Scientist: Our starting design is a nanobody against a DUF5666 domain-containing protein from Planctomycetia.

Target: MLRRTFALAAVAALVFAFNPIQAEDTKPGTHEGKVVKAEAGKLTMTDKDGKHEHTHTIPASAKVTCDGKECKVEDLKPGSSVKVVTEKKEDKVMVVRVEAKKAD

Nanobody: EVQLLESGGGEVQPGGSLRLSCAASGFTIDENSMSWYRQAPGKQREWVSTIFTSGFTNYAESVKGRFTISRDNAKNTLYLQMSSLRAEDTAVYYCARSVPRPYDYGSFTYELVWGQGTLVTVKP

Predicted complex (target, then binder):
């Protein structure tokens, strides 16, 4: 039964069921990382350890600064250090501030 | 069905090189953050490297300058080029797809989809 053992071993799809879902230093408020990519209304950034990425929706009401000066989220450059501040209002978490600095 | 299939492991002398491959199916590799992890005997699985959706890369300090993560989007395949291998690099190496969950900004929760692993042995 040589040909059958092959296919069964390959279906170890069960593996992804036990993968850890990690919430590192989770709290409303402040999220730091580096810019992966940015576009109007959206910022994708790394986690603090630079291992994973996630995307924030950036509402028009959010204050966005680059080196302390007002800028647009779509102008953020990949690799820049970024800090995203969120607030929980009722049952929603919203981005209220984005602060970016040039990567050095 | 999402699948990740690693290959390219084997035995190598210190200072040697290997290239690991991870063939992906069921999703498009360049639309996902992709990582390599490794697990040495008796240790917890540890992060090695990530290539982000933009193509930006990051590495664990212990492998920086020796390992290079890359991808071939036409082949839907992730790679890890390992050079200057050391005994402490002996481990089972896993390809992983990181699927962020967009539900909770106060929590950076991720679902990791793993491959089967490929063994790399660096002889003493």
């Amino acid at each position: 039964m040589l040909r059958r053992t092959f296919a069964l071993a390959a279906v170890a799809a069960l593996v992804f069921a036990f993968n850890p879902i990690q919430a590192e230093d989770t709290k409303p408020g402040t999220h730091e990382g580096k810019v992966v990519k940015a576009e109007a209304g959206k910022l994708t950034m790394t986690d603090k350890d630079g291992k994973h990425e996630h995307t924030h929706t950036i509402p028009a009401s959010a204050k966005v600064t680059c080196d302390g000066k007002e800028c647009k989220v779509e102008d953020l450059k990949p690799g820049s250090s970024v800090k995203v501040v969120t607030e929980k209002k009722e049952d929603k978490v919203m981005v209220v501030r984005v602060e970016a600095k040039k990567a050095d | 069905e999402v699948q990740l299939l690693e290959s390219g492991g084997g035995e190598v002398q210190p200072g040697g090189s290997l290239r690991l491959s991870c063939a992906a199916s069921g999703f498009t590799i360049d639309e996902n953050s992709m990582s390599w992890y490794r697990q040495a005997p008796g240790k917890q699985r540890e992060w090695v490297s990530t290539i982000f959706t933009s193509g930006f890369t990051n590495y664990a300090e212990s492998v920086k300058g020796r390992f290079t993560i890359s991808r071939d989007n036409a082949k839907n395949t992730l790679y890890l080029q390992m050079s200057s291998l050391r005994a402490e690099d002996t481990a089972v190496y896993y390809c992983a797809r990181s699927v962020p969950r967009p539900y909770d900004y106060g929590s950076f929760t991720y679902e990791l989809v793993w491959g089967q692993g490929t063994l790399v042995t660096v002889k003493p």

How does it sit?

Colleague: All structures and outcomes here are computed, not measured. With each chain numbered sequentially, the binder's CDR2 lies along target residues G50 to E53. Binder F52 rests against target V36, T46 and K51 to E53, while binder T50, T53, S54 and N58 supply hydrogen bonds. CDR3 reaches target H31, H52 and H54.

Scientist: What does the first round, T53K/R101F, do?

Colleague: It comes out far behind in the prediction. Binder T53 hydrogen-bonds to target E53; lysine only grazes it, despite the opposite charge, and the pose shifts. Position 101 stays unengaged, so losing threonine is the likelier cause.

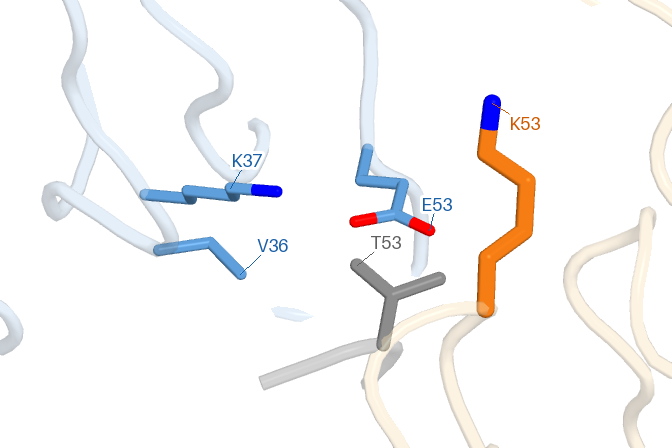
T53K near target V36, K37 and E53, with the old side chain gray, the new orange and target residues blue. In every panel, a dashed line is a polar contact in that particular model; a bond that most other predictions lack is treated as absent in the text.

Scientist: And S107D/F108G/T109S/L112D?

Colleague: That is predicted to be severely damaging. Glycine removes the ring lying against target H31 and H54, binder 109 leaves target I21, and the nanobody docks differently.

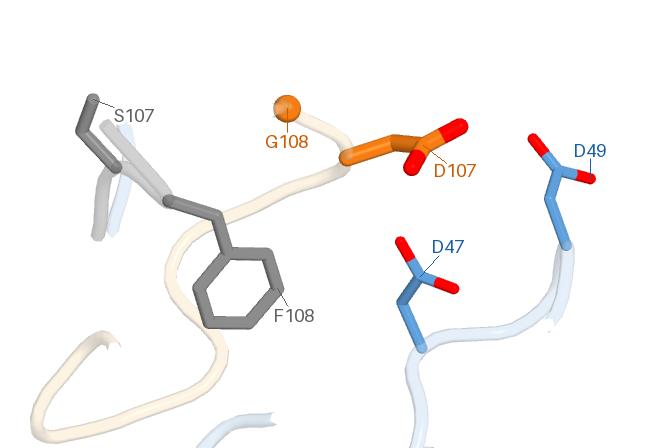
F108G/S107D near target D47 and D49, the old binder overlaid on the new pose.

Scientist: What about F56M/F108P?

Colleague: It comes out ahead in the prediction and becomes the parent sequence. As the pose shifts, flexible methionine settles against target V36, where phenylalanine had no lasting contact. That hydrophobic gain may outweigh losing the ring at 108, where proline just brushes target T26.

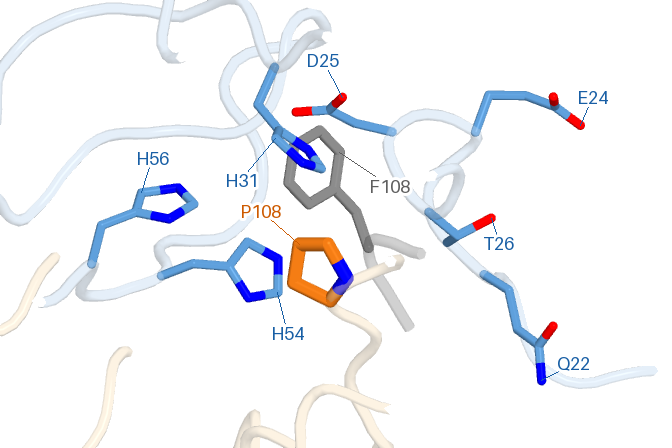
F108P near target T26, H31 and H54.

Scientist: On that parent, Y103R/L112D?

Colleague: The pair is predicted to be damaging. Arginine hardly reaches target T57, while aspartate gives up leucine's packing against target H52, plausibly the costlier change.

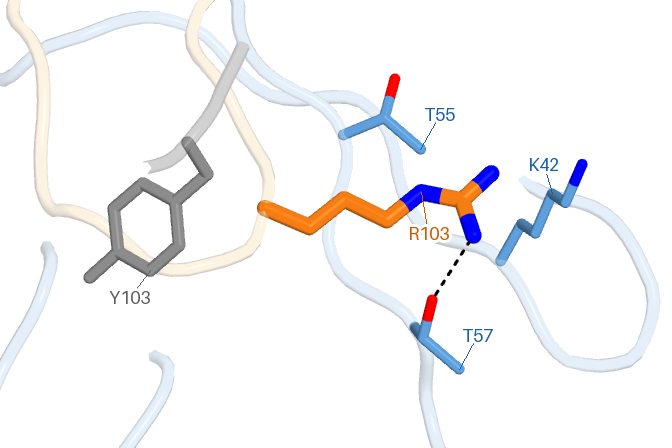
Y103R near target T55 and T57, the old binder overlaid on the new pose.

Scientist: How does D104P/Y105D fare?

Colleague: It is predicted to be advantageous, and both substitutions join the parent sequence. Neither position holds onto the target before or after, so contacts don't explain the gain.

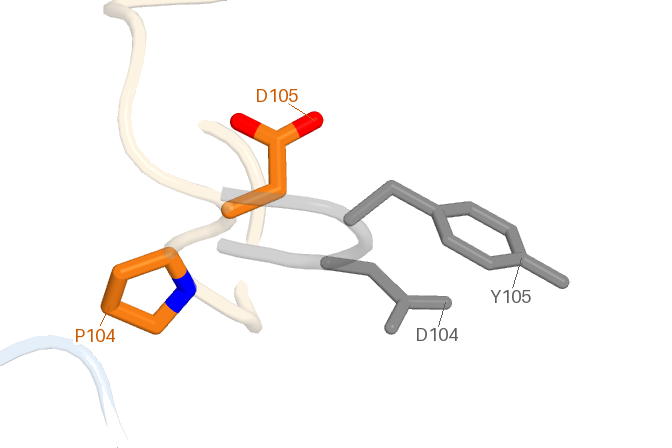
D104P/Y105D, the old binder overlaid on the new pose.

Scientist: And T53K/Y110R?

Colleague: In the prediction it falls far behind, with no reliable pose. The parent's T53 and Y110 hydrogen-bond to target E53 and H52 respectively, and long, positive side chains probably cannot reproduce that geometry.

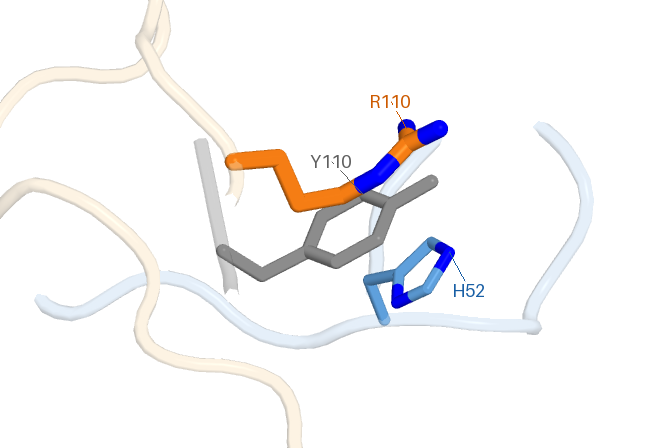
Y110R beside target H52.

Scientist: What happens with T28P/N32S?

Colleague: It is predicted to be tolerated, about level with the parent sequence, which stays unchanged. Both CDR1 positions lack stable target contacts either way.

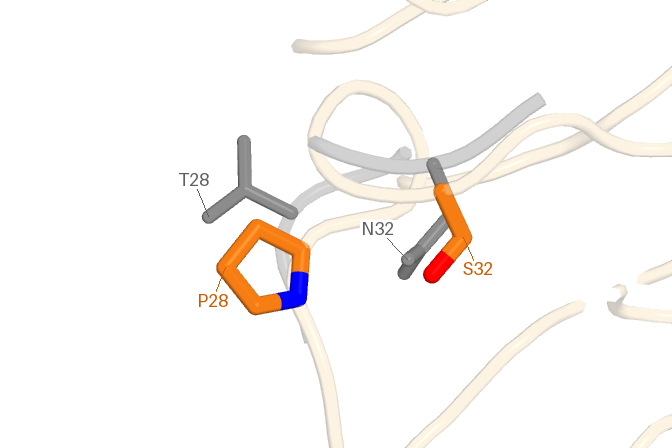
T28P/N32S, with no target residue close enough to show.

Scientist: And F52Y/M56Y?

Colleague: This round comes out far behind in the prediction, its docking uncertain. Binder F52 and M56 both lean on target V36. An added hydroxyl at 52 or a rigid ring at 56 may fit that patch poorly.

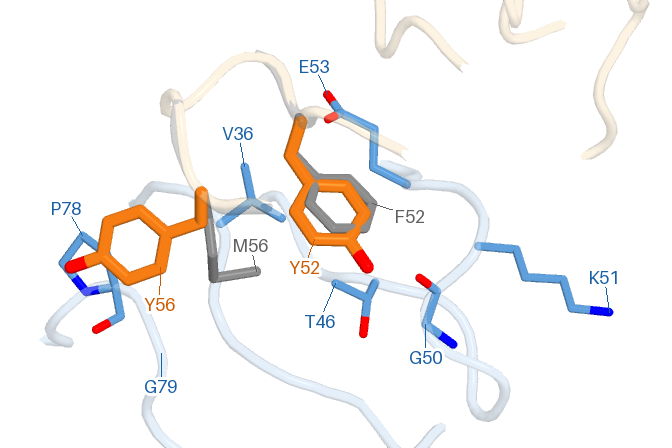
F52Y/M56Y overlaid on the earlier pose, near target V36, T46 and K51.

Scientist: What about M56R/P108G?

Colleague: It is predicted to be very damaging, leaving no dependable pose. Arginine would bring charge to hydrophobic target V36. Glycine may loosen the loop where this parent's P108 rests on target H31 and H54.

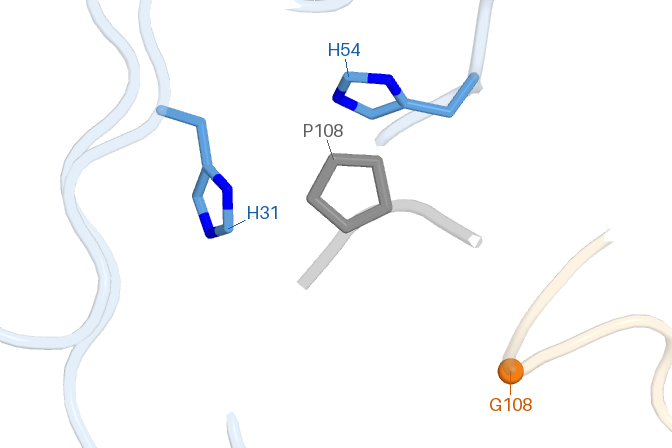
P108G overlaid on the earlier pose, near target H31 and H54.

Scientist: Next, S33K/S107H/P108I/Y110E?

Colleague: Far behind in the prediction, without a trustworthy pose. Lysine may crowd the spot where small S33 meets target E53, and glutamate removes the ring against target H52, but the effects can't be separated.

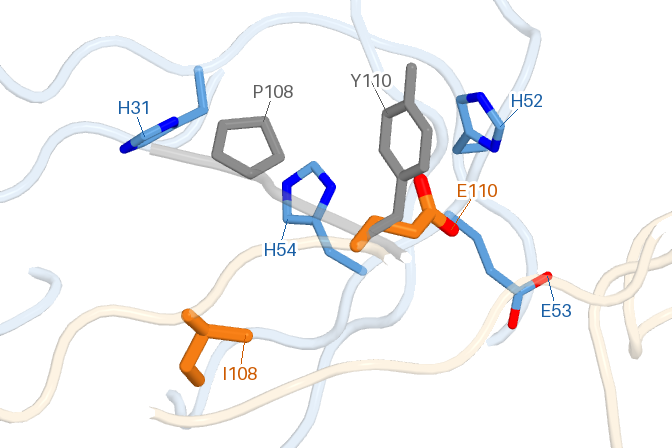
P108I/Y110E overlaid on the earlier pose, near target H31, H52 and H54.

Scientist: How about M56R/P100S/S107D/T109S?

Colleague: That set is predicted to be strongly damaging. Arginine leaves target V36, and binder S54 and S98 lose their hydrogen bonds to target V36 and H52. New packing, including binder S100 on target H54, apparently cannot compensate.

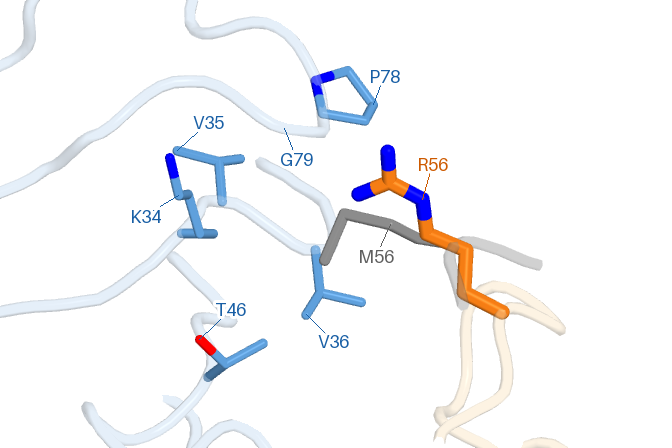
M56R near target V36, P78 and G79.

Scientist: And S33D/T53Q/P100Q/P108Q?

Colleague: It trails far behind in the prediction and cannot be placed reliably. Aspartate would put negative charge beside target E53, just as the threonine bonding to that glutamate is lost.

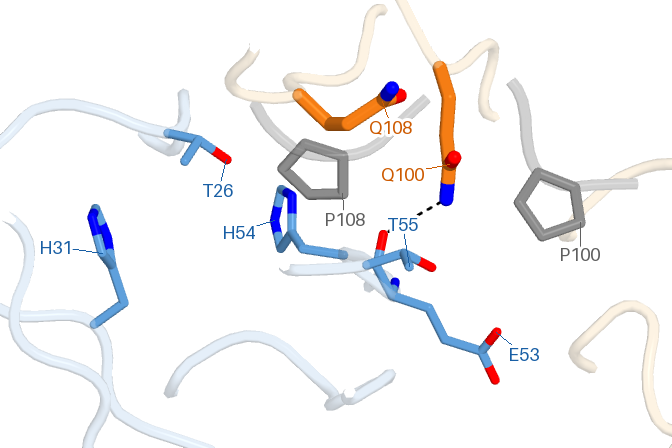
P100Q/P108Q near target H31, E53 and H54.

Scientist: What does S35P/P108Q give?

Colleague: It comes out about even in the prediction, so the parent sequence stands. Binder S35 only skimmed target K51, and glutamine keeps the packing on target H54, suggesting some latitude at 108.

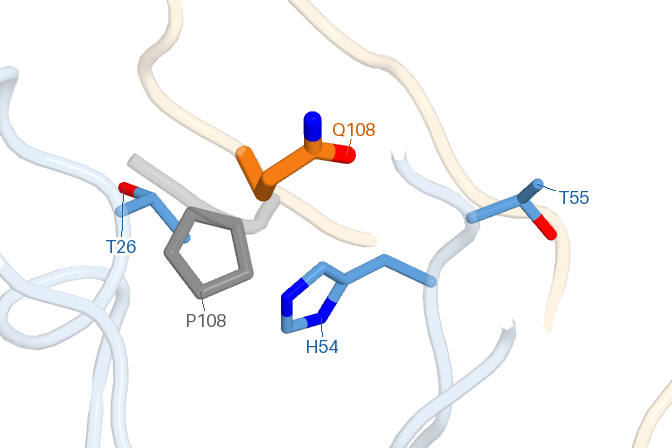
P108Q near target H54 and T55, the old binder overlaid on the new pose.

Scientist: Then M56R/S107G/P108W/L112D?

Colleague: It is predicted to be highly damaging, with the pose unresolved. Charges replace the hydrophobic side chains covering target V36 and H52, so this says little about tryptophan itself.

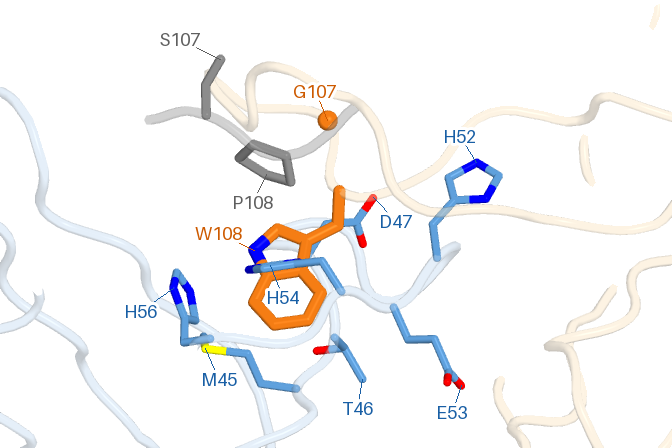
S107G/P108W overlaid on the earlier pose, near target H52, H54 and H56.

Scientist: And S33M/F52M/T53I/N58P?

Colleague: The prediction puts it far behind. Binder M52 misses target V36 and T46, which the ring reached. Isoleucine loses the hydrogen bonds to target E53, and proline the one to target G50. Hydrophobicity alone seems a poor replacement for shape and polar partners.

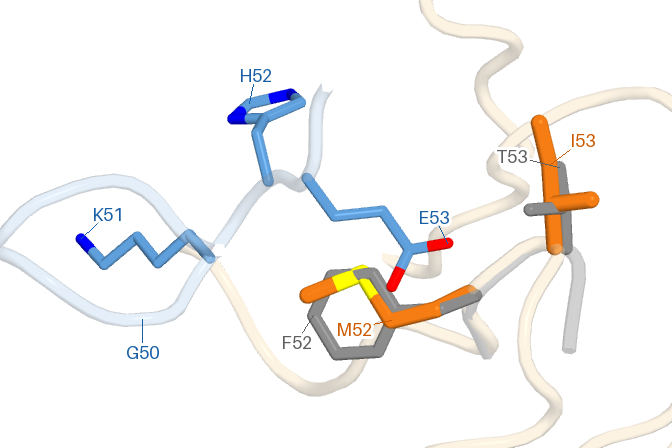
F52M/T53I near target G50 to E53, the old binder overlaid on the new pose.

Scientist: What of T50Y/S54Y?

Colleague: Together they are predicted to be severely damaging, and no clear pose emerges. The original short side chains hydrogen-bond to the target backbone at K51 and V36. Tyrosine keeps a hydroxyl but probably holds it too far out.

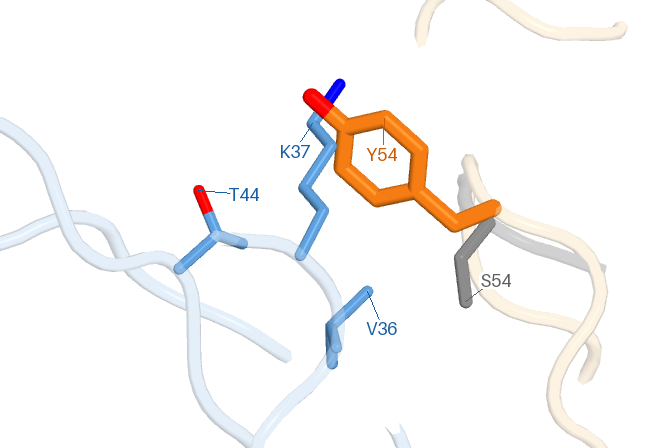
S54Y overlaid on the earlier pose, near target V36, K37 and T44.

Scientist: How does N32S/M56F/P108Y/L112D do?

Colleague: It lands far behind in the prediction. Phenylalanine still meets target V36, but tyrosine finds no steady partner and aspartate abandons target H52. The pose shifts, costing binder T53 its backbone hydrogen bond to target E53.

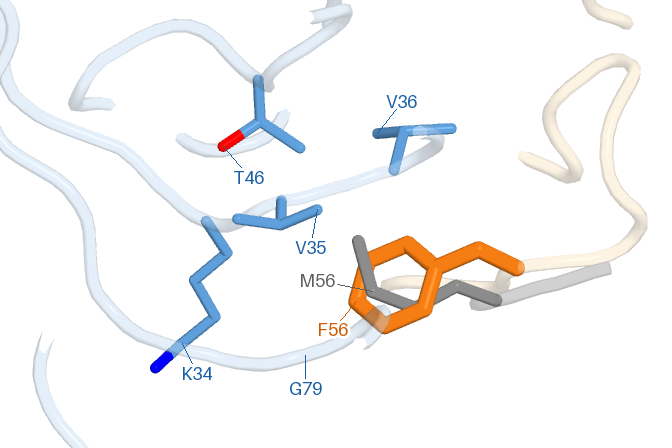
M56F near target V36, T46 and G79.

Scientist: And T28P/N32S/S107D/P108Y?

Colleague: This comes out ahead in the prediction and becomes the parent sequence. Tyrosine lies against target H31, H54 and H56 and hydrogen-bonds to the backbone of target T55. That plausibly drives the gain, since T28P/N32S was neutral earlier and binder D107 sits near like charges, target E24 and D25. Still, no round isolates it, and the same tyrosine went unengaged in the previous round, so context seems to matter.

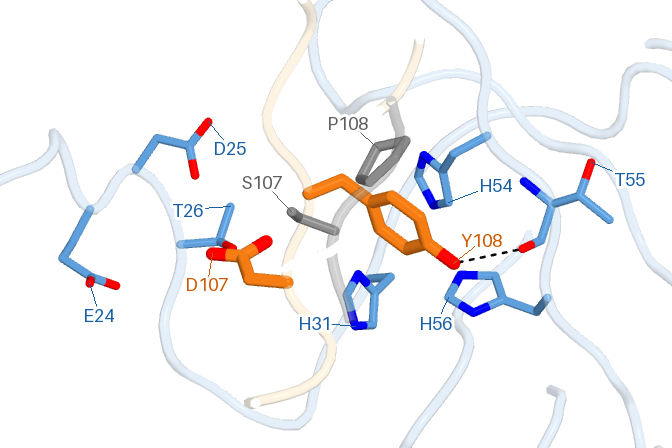
S107D/P108Y near target E24, D25, H31, H54, T55 and H56.

Scientist: Which design is best overall?

Colleague: That one, far ahead of the start in the prediction, with a confidently modelled interface. It carries T28P/N32S/F56M/D104P/Y105D/S107D/F108Y.

Its sequence: EVQLLESGGGEVQPGGSLRLSCAASGFPIDESSMSWYRQAPGKQREWVSTIFTSGMTNYAESVKGRFTISRDNAKNTLYLQMSSLRAEDTAVYYCARSVPRPYPDGDYTYELVWGQGTLVTVKP

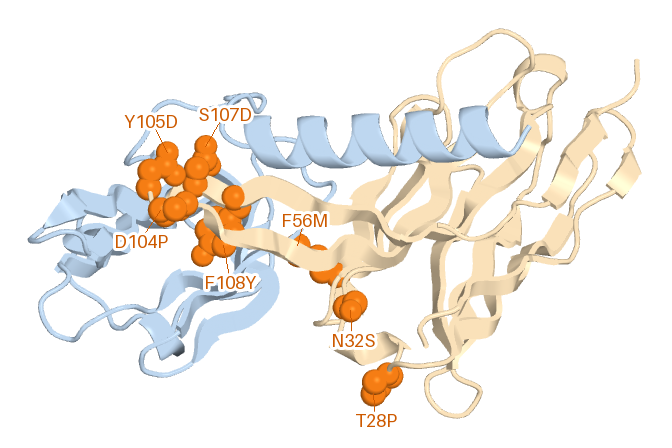
The final complex, target pale blue and binder pale orange, with side chains that differ from the start as orange spheres.

Scientist: So what does this target want from a binder?

Colleague: The predictions favor a closely fitted CDR2: phenylalanine at 52, methionine at 56 against target V36, and short polar T50, T53, S54 and N58 bonding to the target's backbone and E53. Nearby, they favor small, neutral S33.

In CDR3 they favor covering the target's histidines, with binder Y108 on H31, H54 and H56, and binder S98, Y110 and L112 around H52.

They argue against bulk at binder 50 and 54, replacing F52 or T53, and charge at 33, 56, 110 or 112. Every round containing M56R or L112D falls behind, though substitutions always come in groups, so each single-position preference remains an inference.